A cysteine, set among aromatic and aliphatic side chains, marked the site on the target, bacterial cyclopropane-fatty-acyl-phospholipid synthase. The binder was a nanobody, numbered here sequentially along its chain. All structures and binding outcomes below were computed, not measured.

Target sequence: MGNDLFSRMLDPFMQYSCAYWKDADNLESAQQAKLKMICEKLQLKPGMRVLDIGCGWGGLAHYMASNYDVSVVGVTISAEQQKMAQERCEGLDVTILLQDYRDLNDQFDRIVSVGMFEHVGPKNYDTYFAVVDRNLKPEGIFLLHTIGSKKTDLNVDPWINKYIFPNGCLPSVRQIAQSSEPHFVMEDWHNFGADYDTTLMAWYERFLAAWPEIADNYSERFKRMFTYYLNACAGAFRARDIQLWQVVFSRGVENGLRVAR

Starting binder: DVQLVESGGGLVQAGGSLRLSCAASGFTPLVLADYWGRQAPGKGREWVSDINARGTKTYYASSVKGRFTISRDNAKNTLYLQMNNLKPEDTALYYCVKEVLFLLTLPPDVWGQGTQVTVSS

Predicted starting complex, target first:
Amino acid sequence: MGNDLFSRMLDPFMQYSCAYWKDADNLESAQQAKLKMICEKLQLKPGMRVLDIGCGWGGLAHYMASNYDVSVVGVTISAEQQKMAQERCEGLDVTILLQDYRDLNDQFDRIVSVGMFEHVGPKNYDTYFAVVDRNLKPEGIFLLHTIGSKKTDLNVDPWINKYIFPNGCLPSVRQIAQSSEPHFVMEDWHNFGADYDTTLMAWYERFLAAWPEIADNYSERFKRMFTYYLNACAGAFRARDIQLWQVVFSRGVENGLRVAR
Amino acid sequence: DVQLVESGGGLVQAGGSLRLSCAASGFTPLVLADYWGRQAPGKGREWVSDINARGTKTYYASSVKGRFTISRDNAKNTLYLQMNNLKPEDTALYYCVKEVLFLLTLPPDVWGQGTQVTVSS
């Protein structure tokens, strides 16, 4: 069970995604800032129904329901994630579905997707945006949080490709623009990839501090490879080869949309 | 490009034994967890047993504890499940699962196709 590693390395909301460091000086507050920023960019209001595509362990779903009086539907294809997310969100207006997002046919006031688009793959980007379009009310806002590449079909580092992201292809600006244009107005494109360098280095420090407690479950080879993984990713963000995007979409808000940052 | 192939299933009488194997080929991603699951006819998937990467800690569902033993051979990249004292309720498709790292997103599961175990009364 890999949770011994992640529960020690990550923040209390178990965010395995980029934190927002603008006004934060530690991992926990930076992850809270990222969660808050997502909610502000979505302009959540009491009574809204929100879809969380690829809801993971339920941290964002929990945050939205508990702080903004919204009802959340989270979707995942992982039974383990569904169980953990539902337990985390016990007592809140949150429903976690074990379901492929492509089978959704409902109407939501807001849609958010964090750390899921990287799994979709270029052949499915058109379908992804069509599914979002189908499930978003006309006045709705969609927020996409994803790692991106500075160029289309950029090969990732060979070591990452071999051990971490086999045959993976990160989305480019061109690919997101091409697939979203038939459906949405792009209201904001926020690039804060440098914060992922800081986030990854914070995870690395916590991993090292936790290693004596979890070493019996892994090998020294695993420690070396996981160390390389975190530092190689941090380096790629630092070098700007890969980036972190939050992209906000609507169907054209009257008088424009002022997107929080 | 990962392939997990289960073998060792079949028809066995109650009280009998089977040994399942899961061979991993083309499997280079970092693995966080290895486990066996099963799916009985008309039922959802059920966790059966997991084992840590070093093979030194093992865990079992209460329904199989004492009867099933999970093990691994890291040199052969193979996961095993020894099933003793089999019961009709153990009838299911058995599959191995690897939880792997995937570039800064929640670790996805990689599933084998499964091997059928049928226990007759």
């Amino acid at each position: 069970m890999g949770n011994d590693l992640f529960s020690r390395m990550l923040d209390p909301f178990m965010q395995y995604s980029c934190a927002y460091w603008k006004d934060a000086d530690n991992l926990e507050s930076a992850q809270q800032a990222k969660l808050k920023m997502i909610c502000e960019k979505l302009q959540l209001k009491p009574g809204m129904r929100v879809l969380d595509i690829g809801c993971g362990w339920g941290g964002l779903a929990h945050y939205m329901a508990s702080n903004y009086d919204v009802s959340v539907v989270g979707v995942t294809i992982s039974a383990e994630q569904q169980k953990m997310a539902q337990e985390r969100c016990e007592g809140l207006d949150v429903t976690i579905l074990l379901q492929d997002y492509r089978d959704l046919n409902d109407q939501f006031d807001r849609i958010v997707s964090v750390g899921m688009f990287e799994h979709v793959g270029p052949k499915n980007y058109d379908t992804y945006f069509a599914v979002v379009d189908r499930n978003l009310k006309p006045e709705g806002i969609f927020l996409l949080h994803t790692i991106g590449s500075k160029k289309t079909d950029l090969n990732v580092d060979p070591w990452i490709n071999k051990y971490i992201f086999p045959n993976g292809c990160l989305p480019s600006v061109r690919q997101i623009a091409q697939s979203s244009e038939p459906h949405f107005v792009m209201e904001d494109w926020h690039n804060f990839g440098a914060d992922y360098d800081t986030t990854l280095m914070a995870w690395y420090e916590r991993f090292l501090a936790a290693w004596p407690e979890i070493a019996d479950n892994y090998s020294e080879r695993f420690k070396r490879m996981f160390t390389y993984y975190l530092n190689a990713c941090a380096g790629a963000f630092r070098a700007r080869d890969i980036q972190l995007w939050q992209v906000v979409f609507s169907r054209g808000v009257e008088n424009g949309l002022r997107v929080a940052r | 490009d990962v392939q997990l192939v289960e073998s060792g299933g079949g028809l066995v009488q109650a009280g009998g034994s089977l040994r399942l194997s899961c061979a991993a080929s083309g499997f280079t991603p970092l693995v966080l967890a290895d486990y066996w699951g099963r799916q009985a006819p008309g039922k959802g998937r059920e966790w059966v047993s997991d084992i840590n990467a070093r093979g030194t800690k093992t865990y079992y569902a209460s329904s199989v504890k004492g009867r099933f033993t999970i093990s691994r051979d890291n040199a052969k990249n193979t996961l095993y499940l020894q099933m003793n004292n089999l019961k009709p309720e153990d009838t299911a498709l058995y599959y191995c699962v690897k939880e792997v790292l995937f570039l800064l997103t929640l670790p996805p599961d990689v599933w084998g196709q499964g091997t059928q175990v049928t226990v007759s009364s």

At the start, the binder's CDR3 loop reached that cysteine, target Cys233, and also lay against target Trp57, His119 and Phe165. CDR1 met the target around Phe6 and Tyr163, and CDR2 around Asn217.

Trial 1 introduced A53F in CDR2 and L106Q in CDR3, and predicted affinity rose. Binder Ala53 had made a backbone hydrogen bond with target Asn217, whereas the larger Phe53 lay across target Asn217, Tyr218 and Ser219. Binder Gln106 gave up target Tyr16 and Trp57 but gained a backbone hydrogen bond with target His119. Either mutation could have been responsible, and both entered the running best.

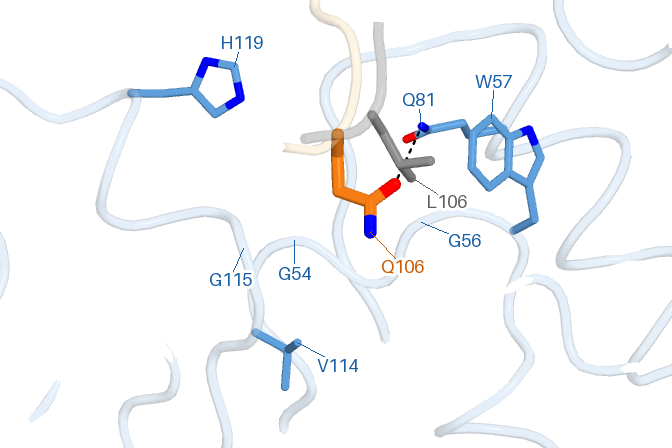
L106Q is shown with the old side chain gray, the new one orange, and target residues including Gly56, Gln81 and His119 blue. These views use one predicted model apiece and draw its polar contacts as dashes; the text counts only contacts that most of the models share.

The bottom line on trial 2, Y35K in CDR1 with L104V in CDR3, was poorer predicted binding. Binder Leu104 had nestled among target Ile147, Tyr196, Leu200, Tyr229, Cys233 and Phe237, and the shorter valine kept only Ile147. Underfilling this hydrophobic pocket probably outweighed a new salt bridge from binder Lys35 to target Glu80.

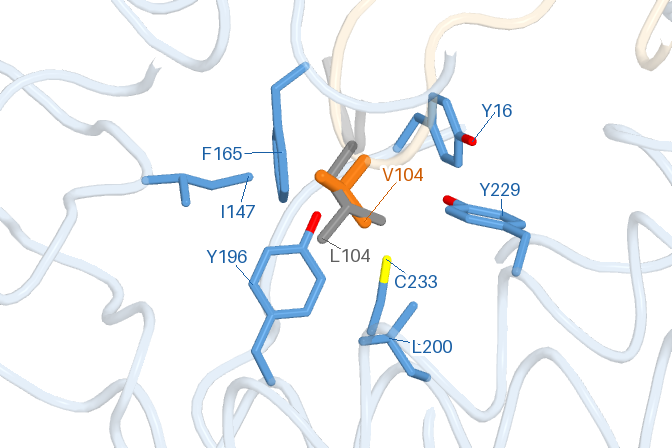
L104V is shown with target Ile147, Tyr196, Tyr229 and Cys233.

In trial 3, the model said that L30Y and Q106T greatly weakened the interface. Binder Leu30 had rested against target Ile164, Phe222 and Met225, where a bulkier, more polar tyrosine may have fitted badly. The variant could not be placed reliably, however, so no new contacts were available to explain the loss.

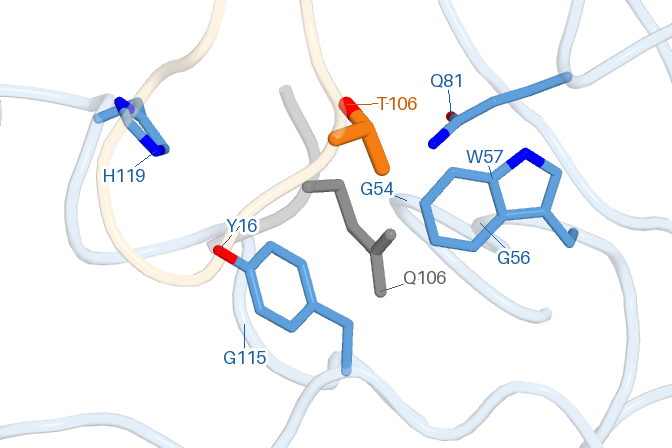
Q106T is shown with target Gly56, Gln81 and His119.

Per the model, binding after Y35I and L104H in trial 4 moved sharply downward from the running best. Binder His104 hydrogen-bonded to target Glu118 and lost target Leu200, Tyr229, Cys233 and Phe237, suggesting that the polar ring suited the oily pocket poorly. At binder position 35, only a faint touch on target Ala79 and Glu80 disappeared.

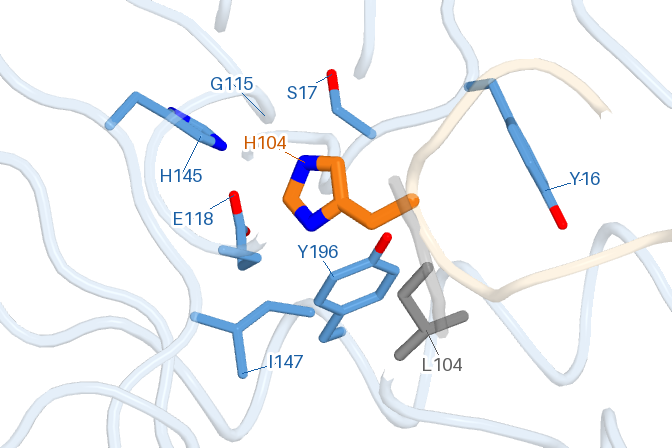
L104H is shown with target Glu118, Ile147 and Tyr196.

With R54H and L104M introduced in trial 5, predicted affinity held about steady, and the running best stood. Binder Met104 retained target Ile147, Tyr196 and Phe237 and added Phe165, so a flexible nonpolar chain seemed a fair substitute for leucine. Binder His54 lost arginine's salt bridge with target Asp216 but hydrogen-bonded to the backbone of target Tyr218.

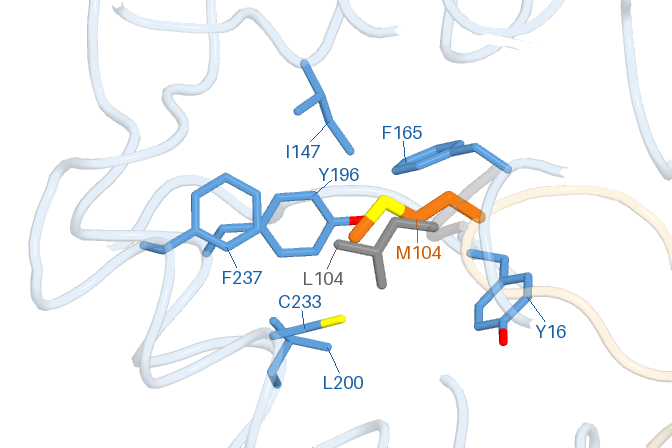
L104M is shown with target Ile147, Phe165, Tyr196 and Phe237.

For F53A and Q106F in trial 6, the verdict was essentially unaffected binding in the model, and neither was kept. Binder Ala53 traded the ring's packing for a backbone hydrogen bond with target Asn217, while binder Phe106 settled against target Tyr16, Gly56 and Trp57. Aromatic contact gained in one loop may have offset that lost in the other.

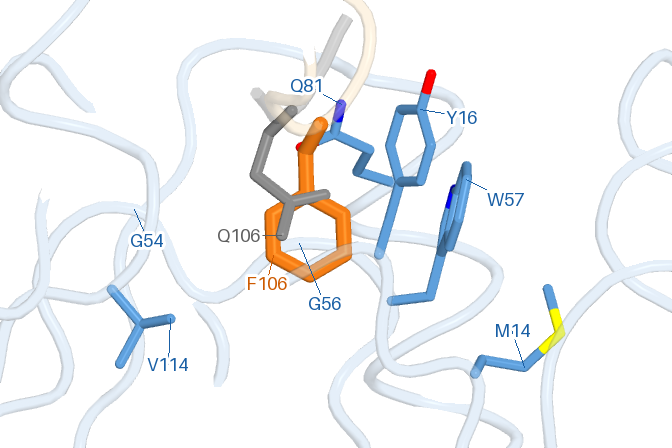
Q106F is shown with target Tyr16, Gly56 and Trp57.

The model indicated that I51V and L104I, in trial 7, weakened the interface. Binder position 51 lost only a slight contact with target Met1. Binder Ile104, like valine before it, held only target Ile147. Since isoleucine matches leucine in size, shape was the likely problem: branching next to the backbone may have kept it from extending into the pocket.

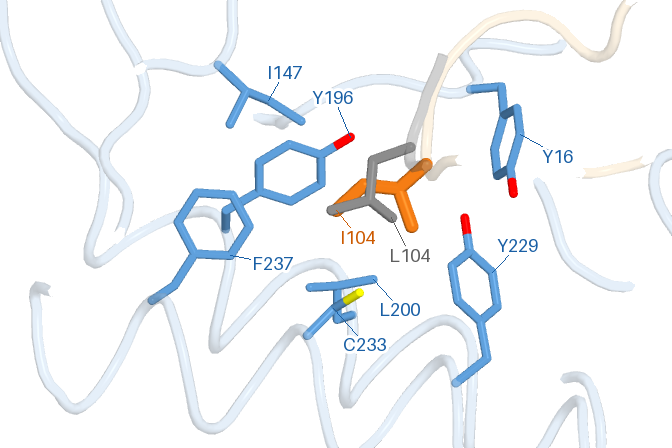
L104I is shown with target Ile147, Leu200, Tyr229 and Phe237.

After L32A and D109Y in trial 8, computed binding dropped far below the running best. Binder Leu32 had lain against target Phe6 and Phe222, and binder Asp109 had hydrogen-bonded to the backbone of target Ala79. Alanine was plausibly too small to span those rings, but without a trustworthy structure the cause remained open.

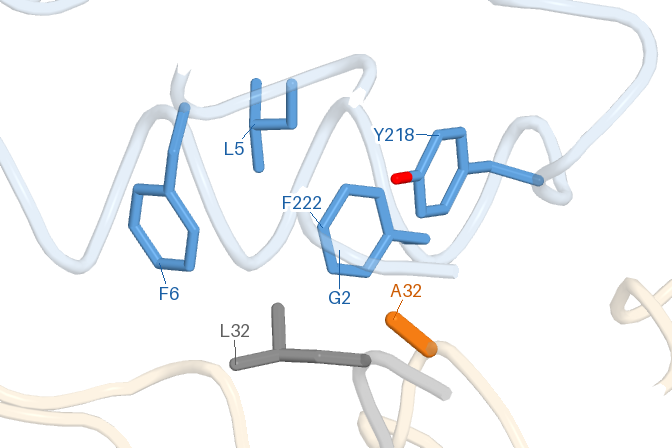
L32A is shown with target Gly2, Phe6 and Phe222.

With V31I and P107D in place for trial 9, predicted affinity fell. Binder Ile31 merely brushed target Tyr218 and Phe222, as valine had. Binder Pro107 had sat against target Phe6 and Trp57, whereas aspartate found no lasting partner. A charge probably suited that aromatic surface poorly, and losing proline may also have loosened the loop.

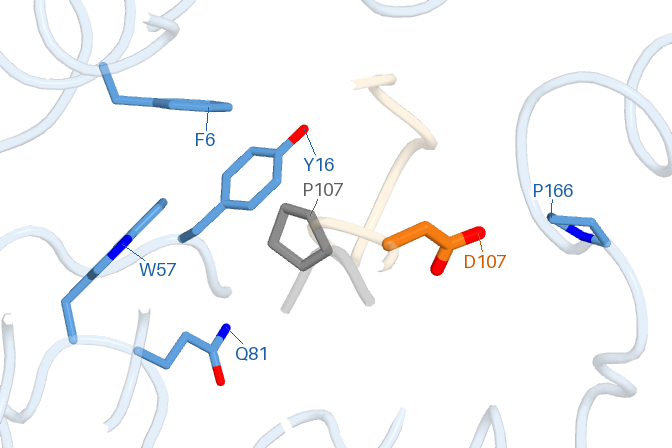
P107D is shown with target Phe6 and Trp57.

The upshot of P29L and V100I in trial 10 was improved predicted binding. Binder Pro29 had only grazed target Tyr163, but leucine packed against both it and target Pro166. Binder position 100 made no stable target contact before or after. The added CDR1 packing was the more visible explanation, although an internal effect of Ile100 remained possible. Both mutations were carried forward.

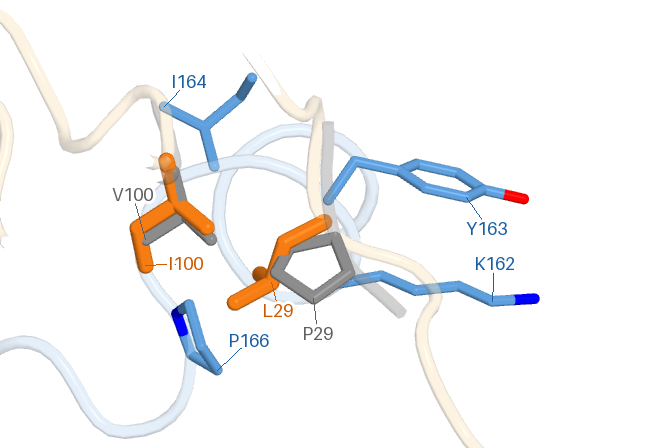
P29L and V100I are shown with target Tyr163 and Pro166.

In trial 11, the model said that T105S and D109N left the interface about as strong, so the running best was unchanged. Binder Ser105 lost target Gly115 and Glu118 but preserved the hydrogen bond to target His119, suggesting that threonine's methyl group was dispensable. Binder position 109 switched its hydrogen bond from the backbone of target Ala79 to target Glu80.

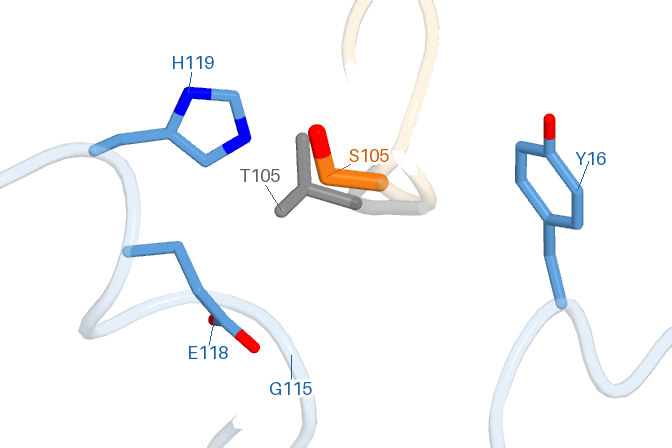
T105S is shown with target Gly115, Glu118 and His119.

Relative to the running best, modelled binding after T28I and F102I in trial 12 moved downward. Lacking a hydroxyl, binder Ile28 lost the hydrogen bond to the backbone of target Lys162. Binder Ile102 kept target Pro166 but left the rings of target His119 and Phe165. Either loss could have accounted for the decline.

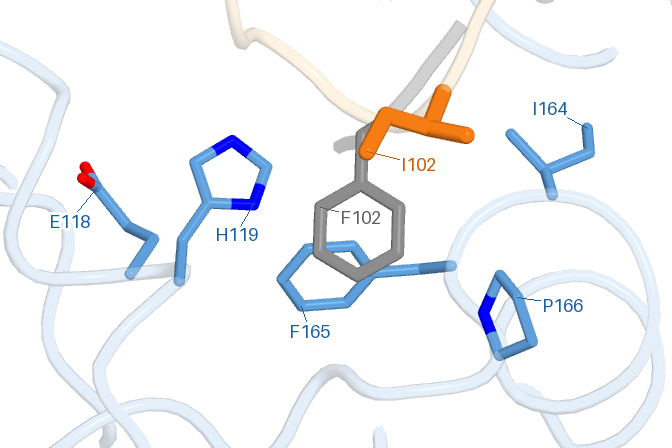
F102I is shown with target His119, Phe165 and Pro166.

Once trial 13 had introduced V31T and A33K, predicted affinity rose. Binder Ala33 had scarcely reached the target, but lysine formed a salt bridge with target Glu80, packed against target Met1 and hydrogen-bonded to its backbone. Its positive charge may also have eased repulsion between binder Glu99 and target Glu80. Binder Thr31 stayed marginal, though its contribution was not isolated. Both joined the running best.

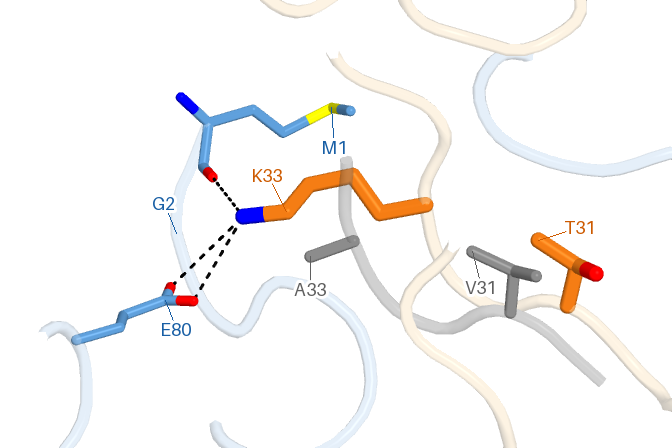
A33K and V31T are shown with target Met1, Gly2 and Glu80.

The bottom line on F53A and Q106L in trial 14 was poorer predicted binding. Binder Leu106 recovered target Tyr16, Trp57 and Gln81, but binder Ala53 no longer packed against target Asn217 or Ser219, and binder Arg54 lost a backbone hydrogen bond with target Asp216. This reversal agreed with trial 1 and suggested that broader contact at position 106 was no guarantee of a gain.

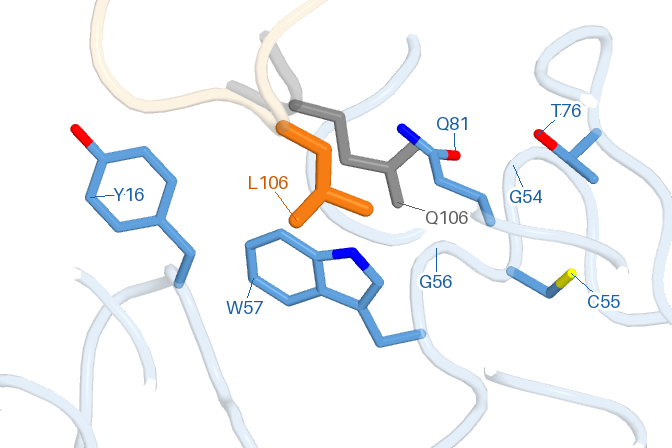
Q106L is shown with target Tyr16, Gly56, Trp57 and Gln81.

According to the model, L32G and F53Y in trial 15 severely weakened the interface. Binder Gly32, having no side chain, lost target Phe6 and Phe222, and nearby CDR1 contacts rearranged. Binder Tyr53 retained the ring's packing but not the backbone hydrogen bond with target Asn217. Together with trial 8, this pointed to a need for bulk at position 32, though neither trial changed it alone.

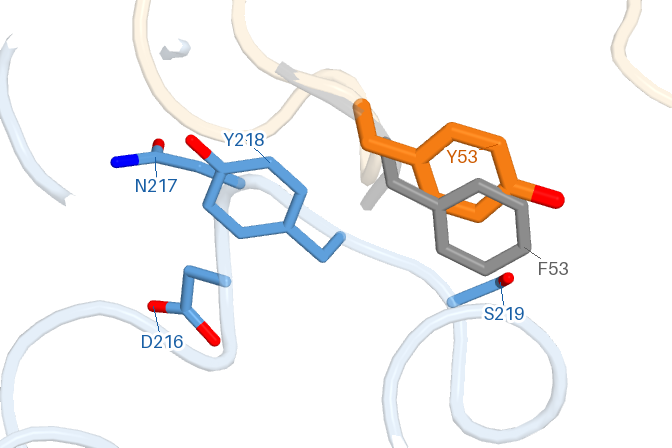
F53Y is shown with target Asn217, Tyr218 and Ser219.

The overall best was the design from trial 13, carrying P29L, V31T, A33K, A53F, V100I and L106Q. It was predicted to bind far better than the start, with a confidently modelled interface.

Final binder: DVQLVESGGGLVQAGGSLRLSCAASGFTLLTLKDYWGRQAPGKGREWVSDINFRGTKTYYASSVKGRFTISRDNAKNTLYLQMNNLKPEDTALYYCVKEILFLLTQPPDVWGQGTQVTVSS

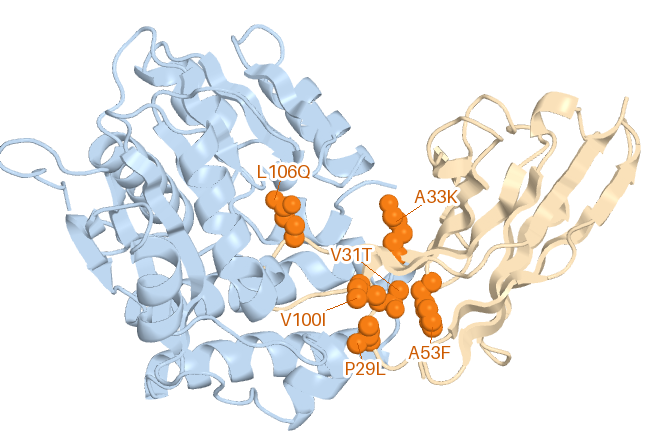
The whole final complex is shown with the target pale blue, the binder pale orange, and side chains that differ from the start as orange spheres.

The predictions favored a largely hydrophobic interface, although paired mutations left each position's role an inference. In the binder's CDR3, they favored leucine, or possibly methionine, at 104 for the pocket around target Cys233, phenylalanine at 102 beside target His119 and Phe165, and proline at 107 against target Phe6 and Trp57. Either threonine or serine at 105 supplied the hydrogen bond to target His119.

In CDR1, they favored leucines at 29, 30 and 32 on the target's nonpolar surface, threonine at 28 for its hydrogen bond, and lysine at 33 facing target Glu80. In CDR2, they favored phenylalanine at 53 along target Asn217 to Ser219, paired with glutamine at binder position 106. They disfavored designs with a beta-branched or polar residue at binder position 104, a tiny one at 32, isoleucines at 28 and 102, aspartate at 107, or tyrosine at 30 together with threonine at 106.